# Reshaping a nanobody against a DUF5680 protein

An exposed β-sheet poses a problem of mixed chemistry: a binder must cover its hydrophobic side chains while accommodating the polar and charged groups beside them. This site, on a DUF5680 domain-containing protein from the Patescibacteria group, presented aromatic rings and small hydroxyl groups on strands bordered by charged loops. Every effect described here rests on a computed assessment of a predicted structure, with nothing measured.

Target sequence: MSINNLKETQGFFFEMMLAGYTSKEEPEKFFQFDGHKGTKRFSYQKAGGWHGIDEWEHTSGEWSKGTTLIYKDGRPVWQMDYWGYYPKECIPFLKKALAKNYRERLWLGGRGPNIFELPNESWFYSNSTFVEHDFHEFLGRDFIVDKVTRKEVGWHRYTGSSFLKT

Starting nanobody: QVQLVESGGGLVQPGGSLRLSCAASGFTLSRYPNSWVRQAPGEGFEWVSSINRSGRIYDGDSAKGRFTTSRDDAKNTLYLQMSNLQPEDTGVYYCATLLSGLFKPAEISWGQGTQVTVSS

Folding the sequences together gives this model.
């Protein structure tokens, strides 16, 4: 369990997340029961025994929770849990912000850029990290703020780790 | 009293240079992401550049190759060195800081702005 294994896992994370954010296919739905509308899943695989799953659901309103899992040769090697509240109208902007770092393969202590905005959008995205760790172990909070009102409109907390020895 | 005060704006010829300052009080700039944002007359806000807590800088399209953002932690001050200014750079320049805790909603602190006018 070397630093090279962690870097490979990080590379796979960026690939799977970008593939999910650019996919035109509807996600798989599973785990439906009385009153529960189901959990959504995006699955991604790559040669060399790499598999990844991103599973999420909305709770009440625009609250959501999810888990990202990465496997190598059938064994779990990395995980992230996230939860919070993002209004539906913010989701396309959030995905653009996160995709920037996924395309650039940047982990800045957390899953997103320090700041992101677009000229014709009402919002800033930012990402705050609260531990001095890299992709191996992390705790963060990203959020979107309205440029005019200067109030937060949505957020996710996230935390996770690799299962690799450091 | 969280406060941000921009200064250093003025009238400059095309091709000229200016250095903007943003002095912070009531909080430590380096604990949060900081940004320069501008607004041209009658326009919306445009992001210029940002610096994160570790000092990494991100530039918007308008800043690339011409503007340099820096932060002096000892003076609790954010800077924007602008060069090769053009009339399109005219506007009010603000510094903004995204104040956030792990369990607290984010809050933006803005200054009053400093006017930059690029005219022959």
């Amino acid at each position: 369990m070397s630093i090279n294994n962690l870097k490979e896992t990080q590379g796979f994370f960026f690939e799977m997340m970008l593939a999910g954010y650019t996919s035109k296919e509807e996600p798989e739905k599973f785990f439906q029961f009385d009153g529960h509308k189901g959990t959504k899943r995006f699955s991604y695989q790559k040669a060399g025994g790499w598999h990844g799953i991103d599973e999420w659901e909305h709770t009440s309103g625009e609250w959501s929770k999810g888990t990202t899992l990465i496997y190598k040769d059938g064994r779990p090697v990395w995980q992230m849990d996230y939860w919070g509240y993002y209004p539906k109208e913010c989701i396309p902007f959030l995905k653009k912000a996160l995709a920037k770092n996924y395309r650039e393969r940047l982990w800045l202590g957390g899953r997103g850029p320090n700041i992101f905005e677009l000229p014709n959008e009402s919002w800033f995205y930012s990402n705050s990290t609260f531990v001095e760790h890299d992709f191996h172990e992390f705790l963060g909070r990203d959020f979107i703020v309205d440029k005019v009102t200067r109030k937060e409109v949505g957020w996710h907390r996230y935390t996770g780790s690799s299962f690799l020895k450091t | 009293q969280v406060q941000l005060v921009e200064s250093g704006g003025g009238l400059v010829q095309p091709g000229g240079s200016l250095r903007l300052s943003c002095a912070a009080s009531g909080f430590t700039l380096s604990r949060y992401p900081n940004s320069w944002v501008r607004q041209a007359p009658g326009e919306g806000f445009e992001w210029v550049s940002s610096i994160n807590r570790s000092g990494r800088i991100y530039d918007g399209d308008s800043a690339k190759g011409r503007f340099t953002t820096s932060r002096d932690d000892a003076k609790n001050t954010l800077y924007l060195q602008m060069s090769n200014l053009q009339p399109e750079d005219t506007g009010v320049y603000y510094c903004a800081t995204l104040l956030s805790g792990l369990f607290k909603p984010a809050e933006i602190s803005w200054g009053q702005g400093t006017q930059v006018t690029v005219s022959s």

Numbering is sequential along each chain rather than by an antibody convention. Each step modified the best design so far, the incumbent, and was compared with it.

## Step 1: S100N

The CDR3 substitution S100N left the ranking essentially unchanged. Asparagine kept serine's packing against target F143 and added a hydrogen bond to target S128. That bond may only have repaid the cost of removing water from the amide. Serine was retained.

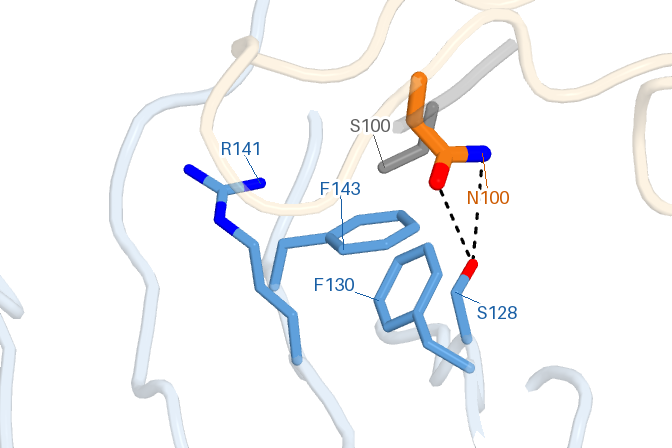
S100N, with the old side chain in gray, the new in orange, and target S128, F130, R141 and F143 in blue. The close-ups each come from a single predicted structure, whose polar contacts are dashed; some don't hold up in repeat predictions, and the text doesn't count them.

## Step 2: P105Y and I108E

Together, P105Y and I108E in CDR3 ranked lower and were discarded. Proline had rested against target E152, and isoleucine against target F124 and V145. The variant could not be placed reliably, leaving its contacts unknown. A carboxylate may suit that hydrophobic patch poorly, but losing proline's rigidity could also have mattered.

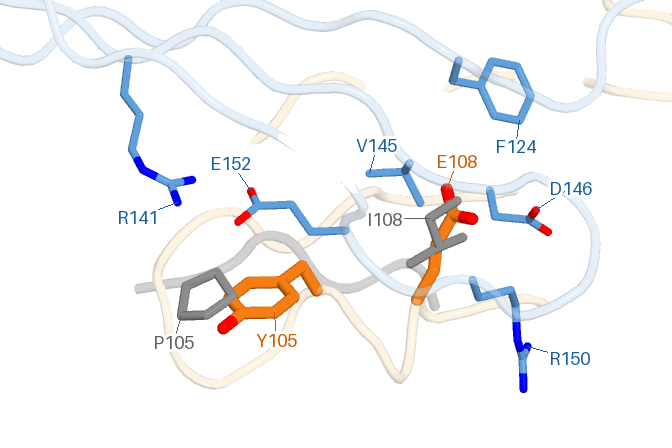
P105Y and I108E, superimposed on the earlier pose, near target F124, V145, R150 and E152.

## Step 3: L102F

With L102F in CDR3, the design ranked about level with the incumbent. Phenylalanine preserved leucine's contacts with target F130, L139 and R157, while adding packing on target G140 and a backbone hydrogen bond to target R141. The site evidently accommodated a ring without rewarding it, and leucine stayed.

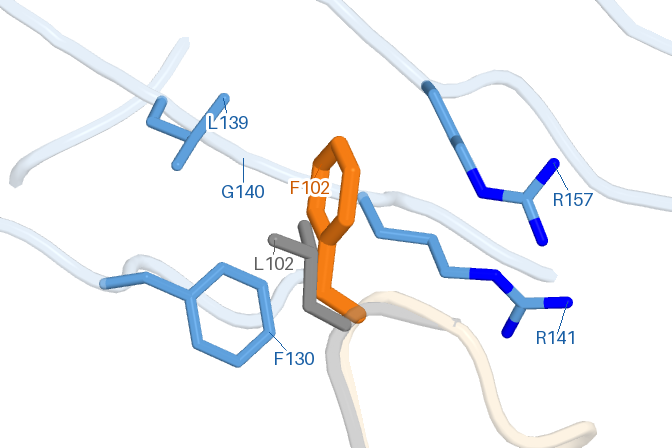
L102F among target F130, L139, G140, R141 and R157.

## Step 4: F103Y and A106R

The CDR3 pair F103Y and A106R underperformed in silico and was dropped. Binder F103 had lain against target R157, while A106 had packed on target F143 and E152, its backbone bonding to the latter. Arginine may have been too bulky there, although the uncertain pose and paired substitutions left the cause unresolved.

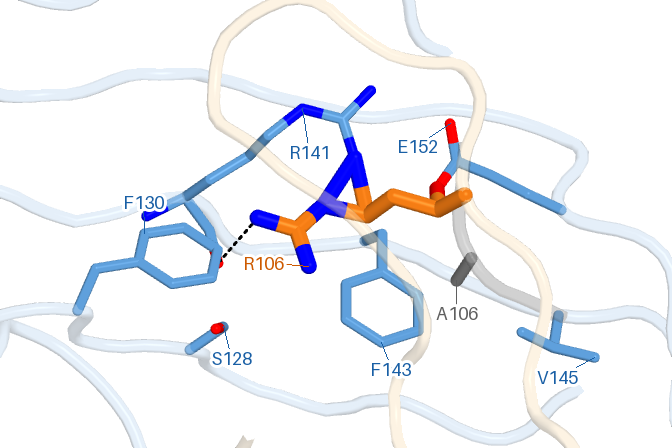
A106R beside target R141, F143, V145 and E152.

## Step 5: R53K and L102Y

Combining R53K in CDR2 with L102Y in CDR3 gave a higher-ranking design, which became the incumbent. Arginine had hydrogen-bonded to the backbone of target T129, which lysine only grazed. Tyrosine kept leucine's contacts with target F130, L139 and R157. Elsewhere, binder S100 gained a hydrogen bond to target S128, and binder F103 lost its packing on target R157. These mixed changes did not clearly explain the gain.

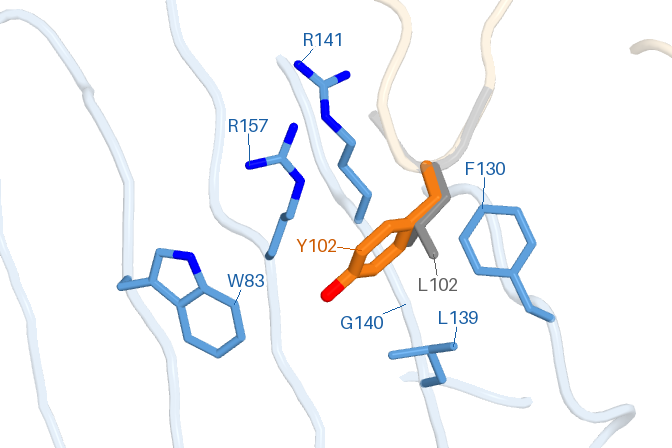
L102Y with target W83, F130, L139 and R157.

## Step 6: G101D and A106N

The ranking fell with G101D and A106N in CDR3, so neither was kept. Glycine had lightly touched target F130 and R141, and alanine had packed on target F143 while pairing backbones with target E152. No dependable pose emerged. Larger side chains may have obstructed the loop's close approach, as suspected in step 4.

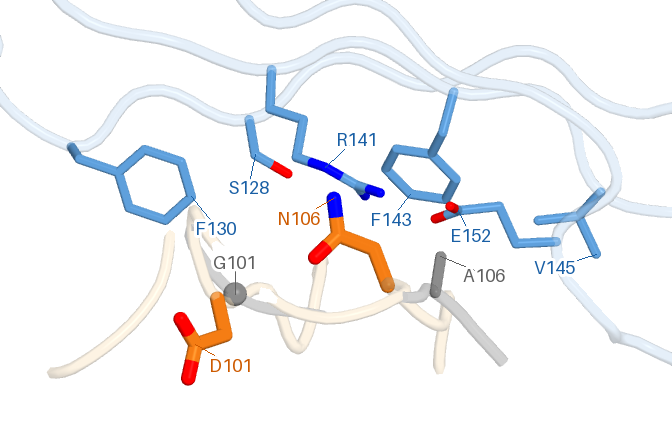
G101D and A106N near target F130, R141, F143 and E152.

## Step 7: Y58D and E107Y

Y58D in CDR2 and E107Y in CDR3 together outperformed the incumbent in silico and were carried forward. Position 58 exchanged packing on target I115 for a salt bridge with target K100. Position 107 gave up a salt bridge with target K151, its tyrosine merely brushing target V145 and R150.

Meanwhile, binder S35 gained contacts with target E117 and F124, and binder F45 with target K147. Such scattered changes suggested that the nanobody had settled differently, with neither substitution separately responsible for certain.

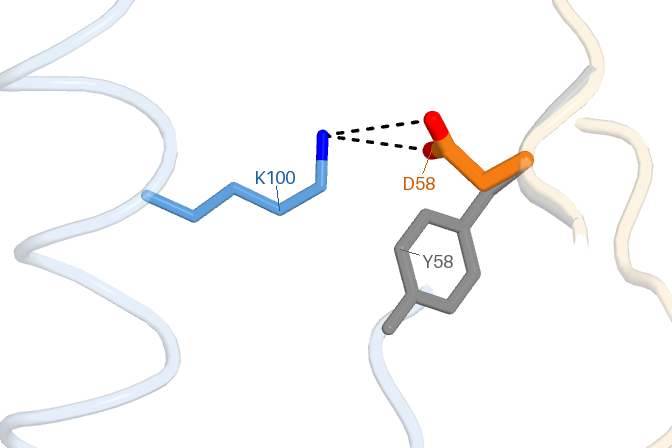
Y58D and target K100, with the old binder superimposed on the new pose.

## Step 8: S50T

S50T in CDR2 ranked lower, and serine remained. Threonine still packed on target I115 but lost serine's hydrogen bond to target E117. Binder P33 also lost its packing on target I115, and binder S35 its contacts with target E117 and F124. The added methyl group probably disturbed a closely fitted region.

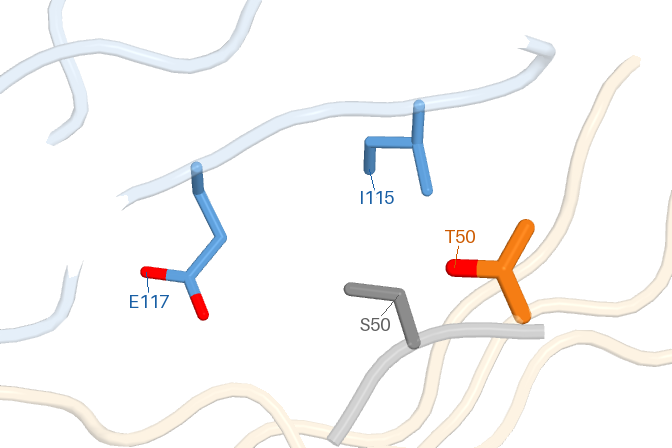
S50T beside target I115 and E117.

## Step 9: P33L

The CDR1 substitution P33L ranked higher and was adopted. Leucine touched the same target residues as proline, N114 and I115, but its longer, more flexible side chain may have fitted them better. The binder framework also adjusted: V37 gained packing on target F124, and W47 on target I115 and F124, while S35 and F45 gave up contacts.

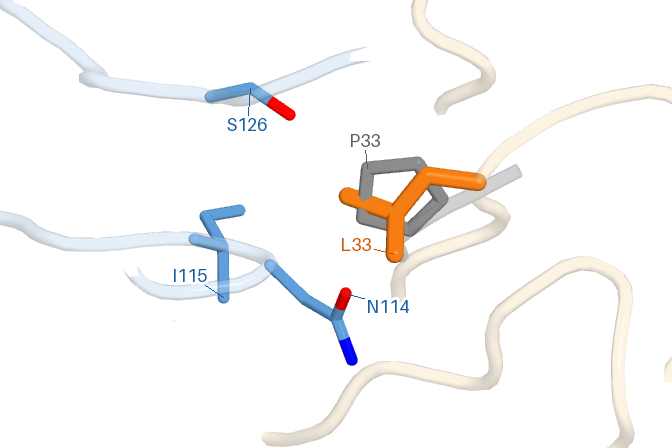
P33L with target N114, I115 and S126.

## Step 10: S50L and P105V

A variant carrying S50L in CDR2 and P105V in CDR3 underperformed in silico and was set aside. Serine by now only skimmed target I115, whereas leucine packed on both I115 and F124. However, binder V37 lost target F124, and binder N52 lost its packing and hydrogen bond with target N114. Valine preserved proline's contact with target E152. Crowding at position 50 would agree with step 8, though P105V could have contributed.

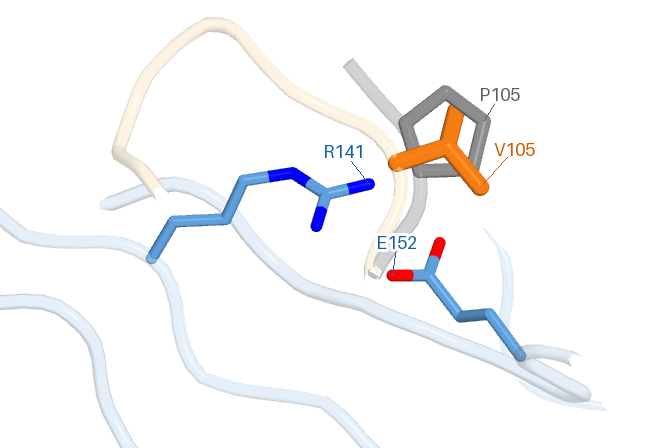
P105V next to target R141 and E152.

## Step 11: D58Y

Restoring the CDR2 tyrosine through D58Y ranked far lower. In the incumbent, aspartate now hydrogen-bonded to target N114 rather than pairing with target K100. Tyrosine also bonded to N114 and packed against it, but binder V37 lost its packing on target F124, and binder F45 on target K147. The local contacts did not explain so large a drop; the ring may have shifted the framework. Aspartate stayed, its advantage in this background now isolated.

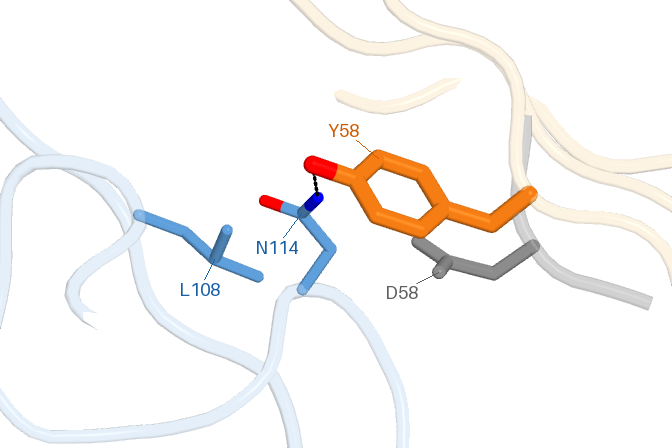
D58Y near target L108 and N114.

## Step 12: N52I and Y102F

N52I in CDR2 with Y102F in CDR3 underperformed sharply in silico, and both were rejected. Isoleucine still packed on target N114 but could not reproduce asparagine's hydrogen bond. Binder K53 also lost a bond it had by then formed to the backbone of target T129. Phenylalanine kept tyrosine's contacts, making N52I the likelier, though unproven, cause.

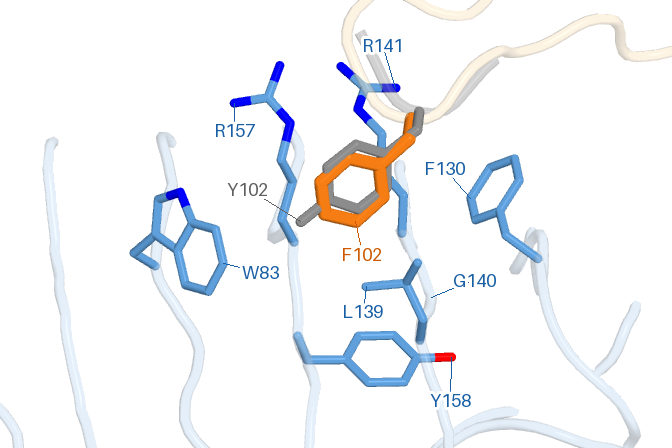
Y102F among target W83, F130, L139 and R157.

## Step 13: R56G and I108D

The design ranked far lower with R56G in CDR2 and I108D in CDR3, so the incumbent stood. Arginine had packed on target L108. Binder I108 had covered target F124, V145 and R150 and paired backbones with R150. The new pose was too uncertain to interpret, but both substitutions removed nonpolar surface, and an acid at position 108 again accompanied a decline.

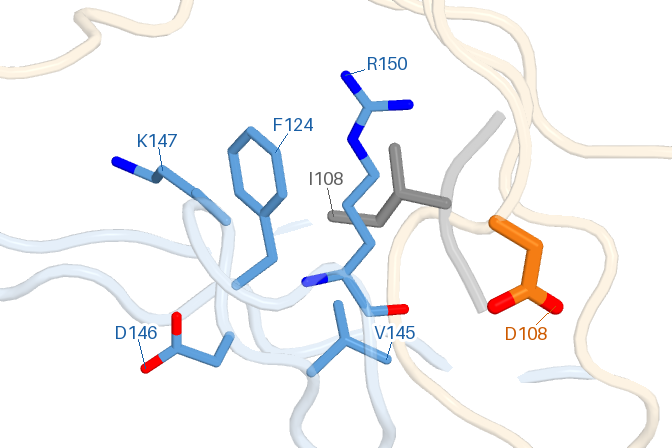
I108D, superimposed on the earlier pose, with target F124, V145, D146, K147 and R150.

## Step 14: L98F

L98F in CDR3 outperformed the incumbent in silico and was kept. Leucine had made only glancing contact with target I115, S126, F143 and V145. Phenylalanine packed against all of these and target F124, which binder W47 relinquished. The broad ring apparently filled a largely hydrophobic space that leucine had occupied loosely.

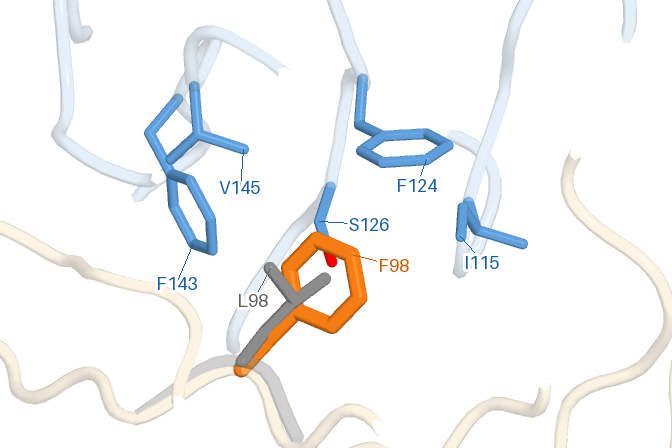
L98F with target I115, F124, S126, F143 and V145.

## Step 15: I108R

I108R in CDR3 made little difference to the ranking and was not adopted. Arginine retained packing on target F124 and R150, along with the backbone pairing, and bonded to the backbone of target K147. It lost target V145, however, and brought positive charge close to R150. These effects plausibly cancelled.

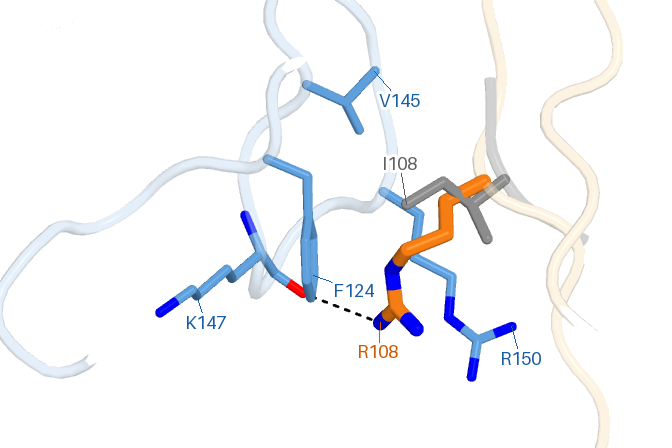
I108R beside target F124, V145, K147 and R150.

## The resulting design

The best design carried P33L, R53K, Y58D, L98F, L102Y and E107Y. It ranked far higher than the start, and its interface was predicted with confidence.

Final sequence: QVQLVESGGGLVQPGGSLRLSCAASGFTLSRYLNSWVRQAPGEGFEWVSSINKSGRIDDGDSAKGRFTTSRDDAKNTLYLQMSNLQPEDTGVYYCATFLSGYFKPAYISWGQGTQVTVSS

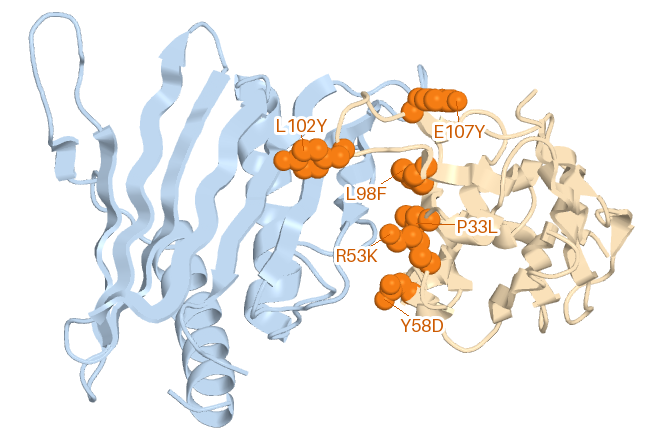
The final complex, with the target in pale blue, the binder in pale orange and the substituted side chains as orange spheres.

## What this target wants from a binder

The predictions favored hydrophobic coverage of target I115, F124, F143 and V145. An aromatic ring at binder position 98 and leucine at 33 each helped individually, supported by framework V37 and W47. Binder position 108 accepted isoleucine or the long chain of arginine, while 102 accepted leucine or an aromatic ring against target F130, L139 and R157.

Around that core, the predictions favored compact polar residues in CDR2: D58 and probably N52 beside target N114, and a small serine at 50. CDR3 backbone hydrogen bonds to target R141, R150, E152 and R157 completed the modelled interface.

The clearest choices to avoid were tyrosine at binder position 58 and added bulk at 50. Paired substitutions also argued, less firmly, against acids at 108, larger residues at 101 and 106, and replacing P105 or R56. Added contacts alone did not ensure a higher rank, particularly when others were lost elsewhere.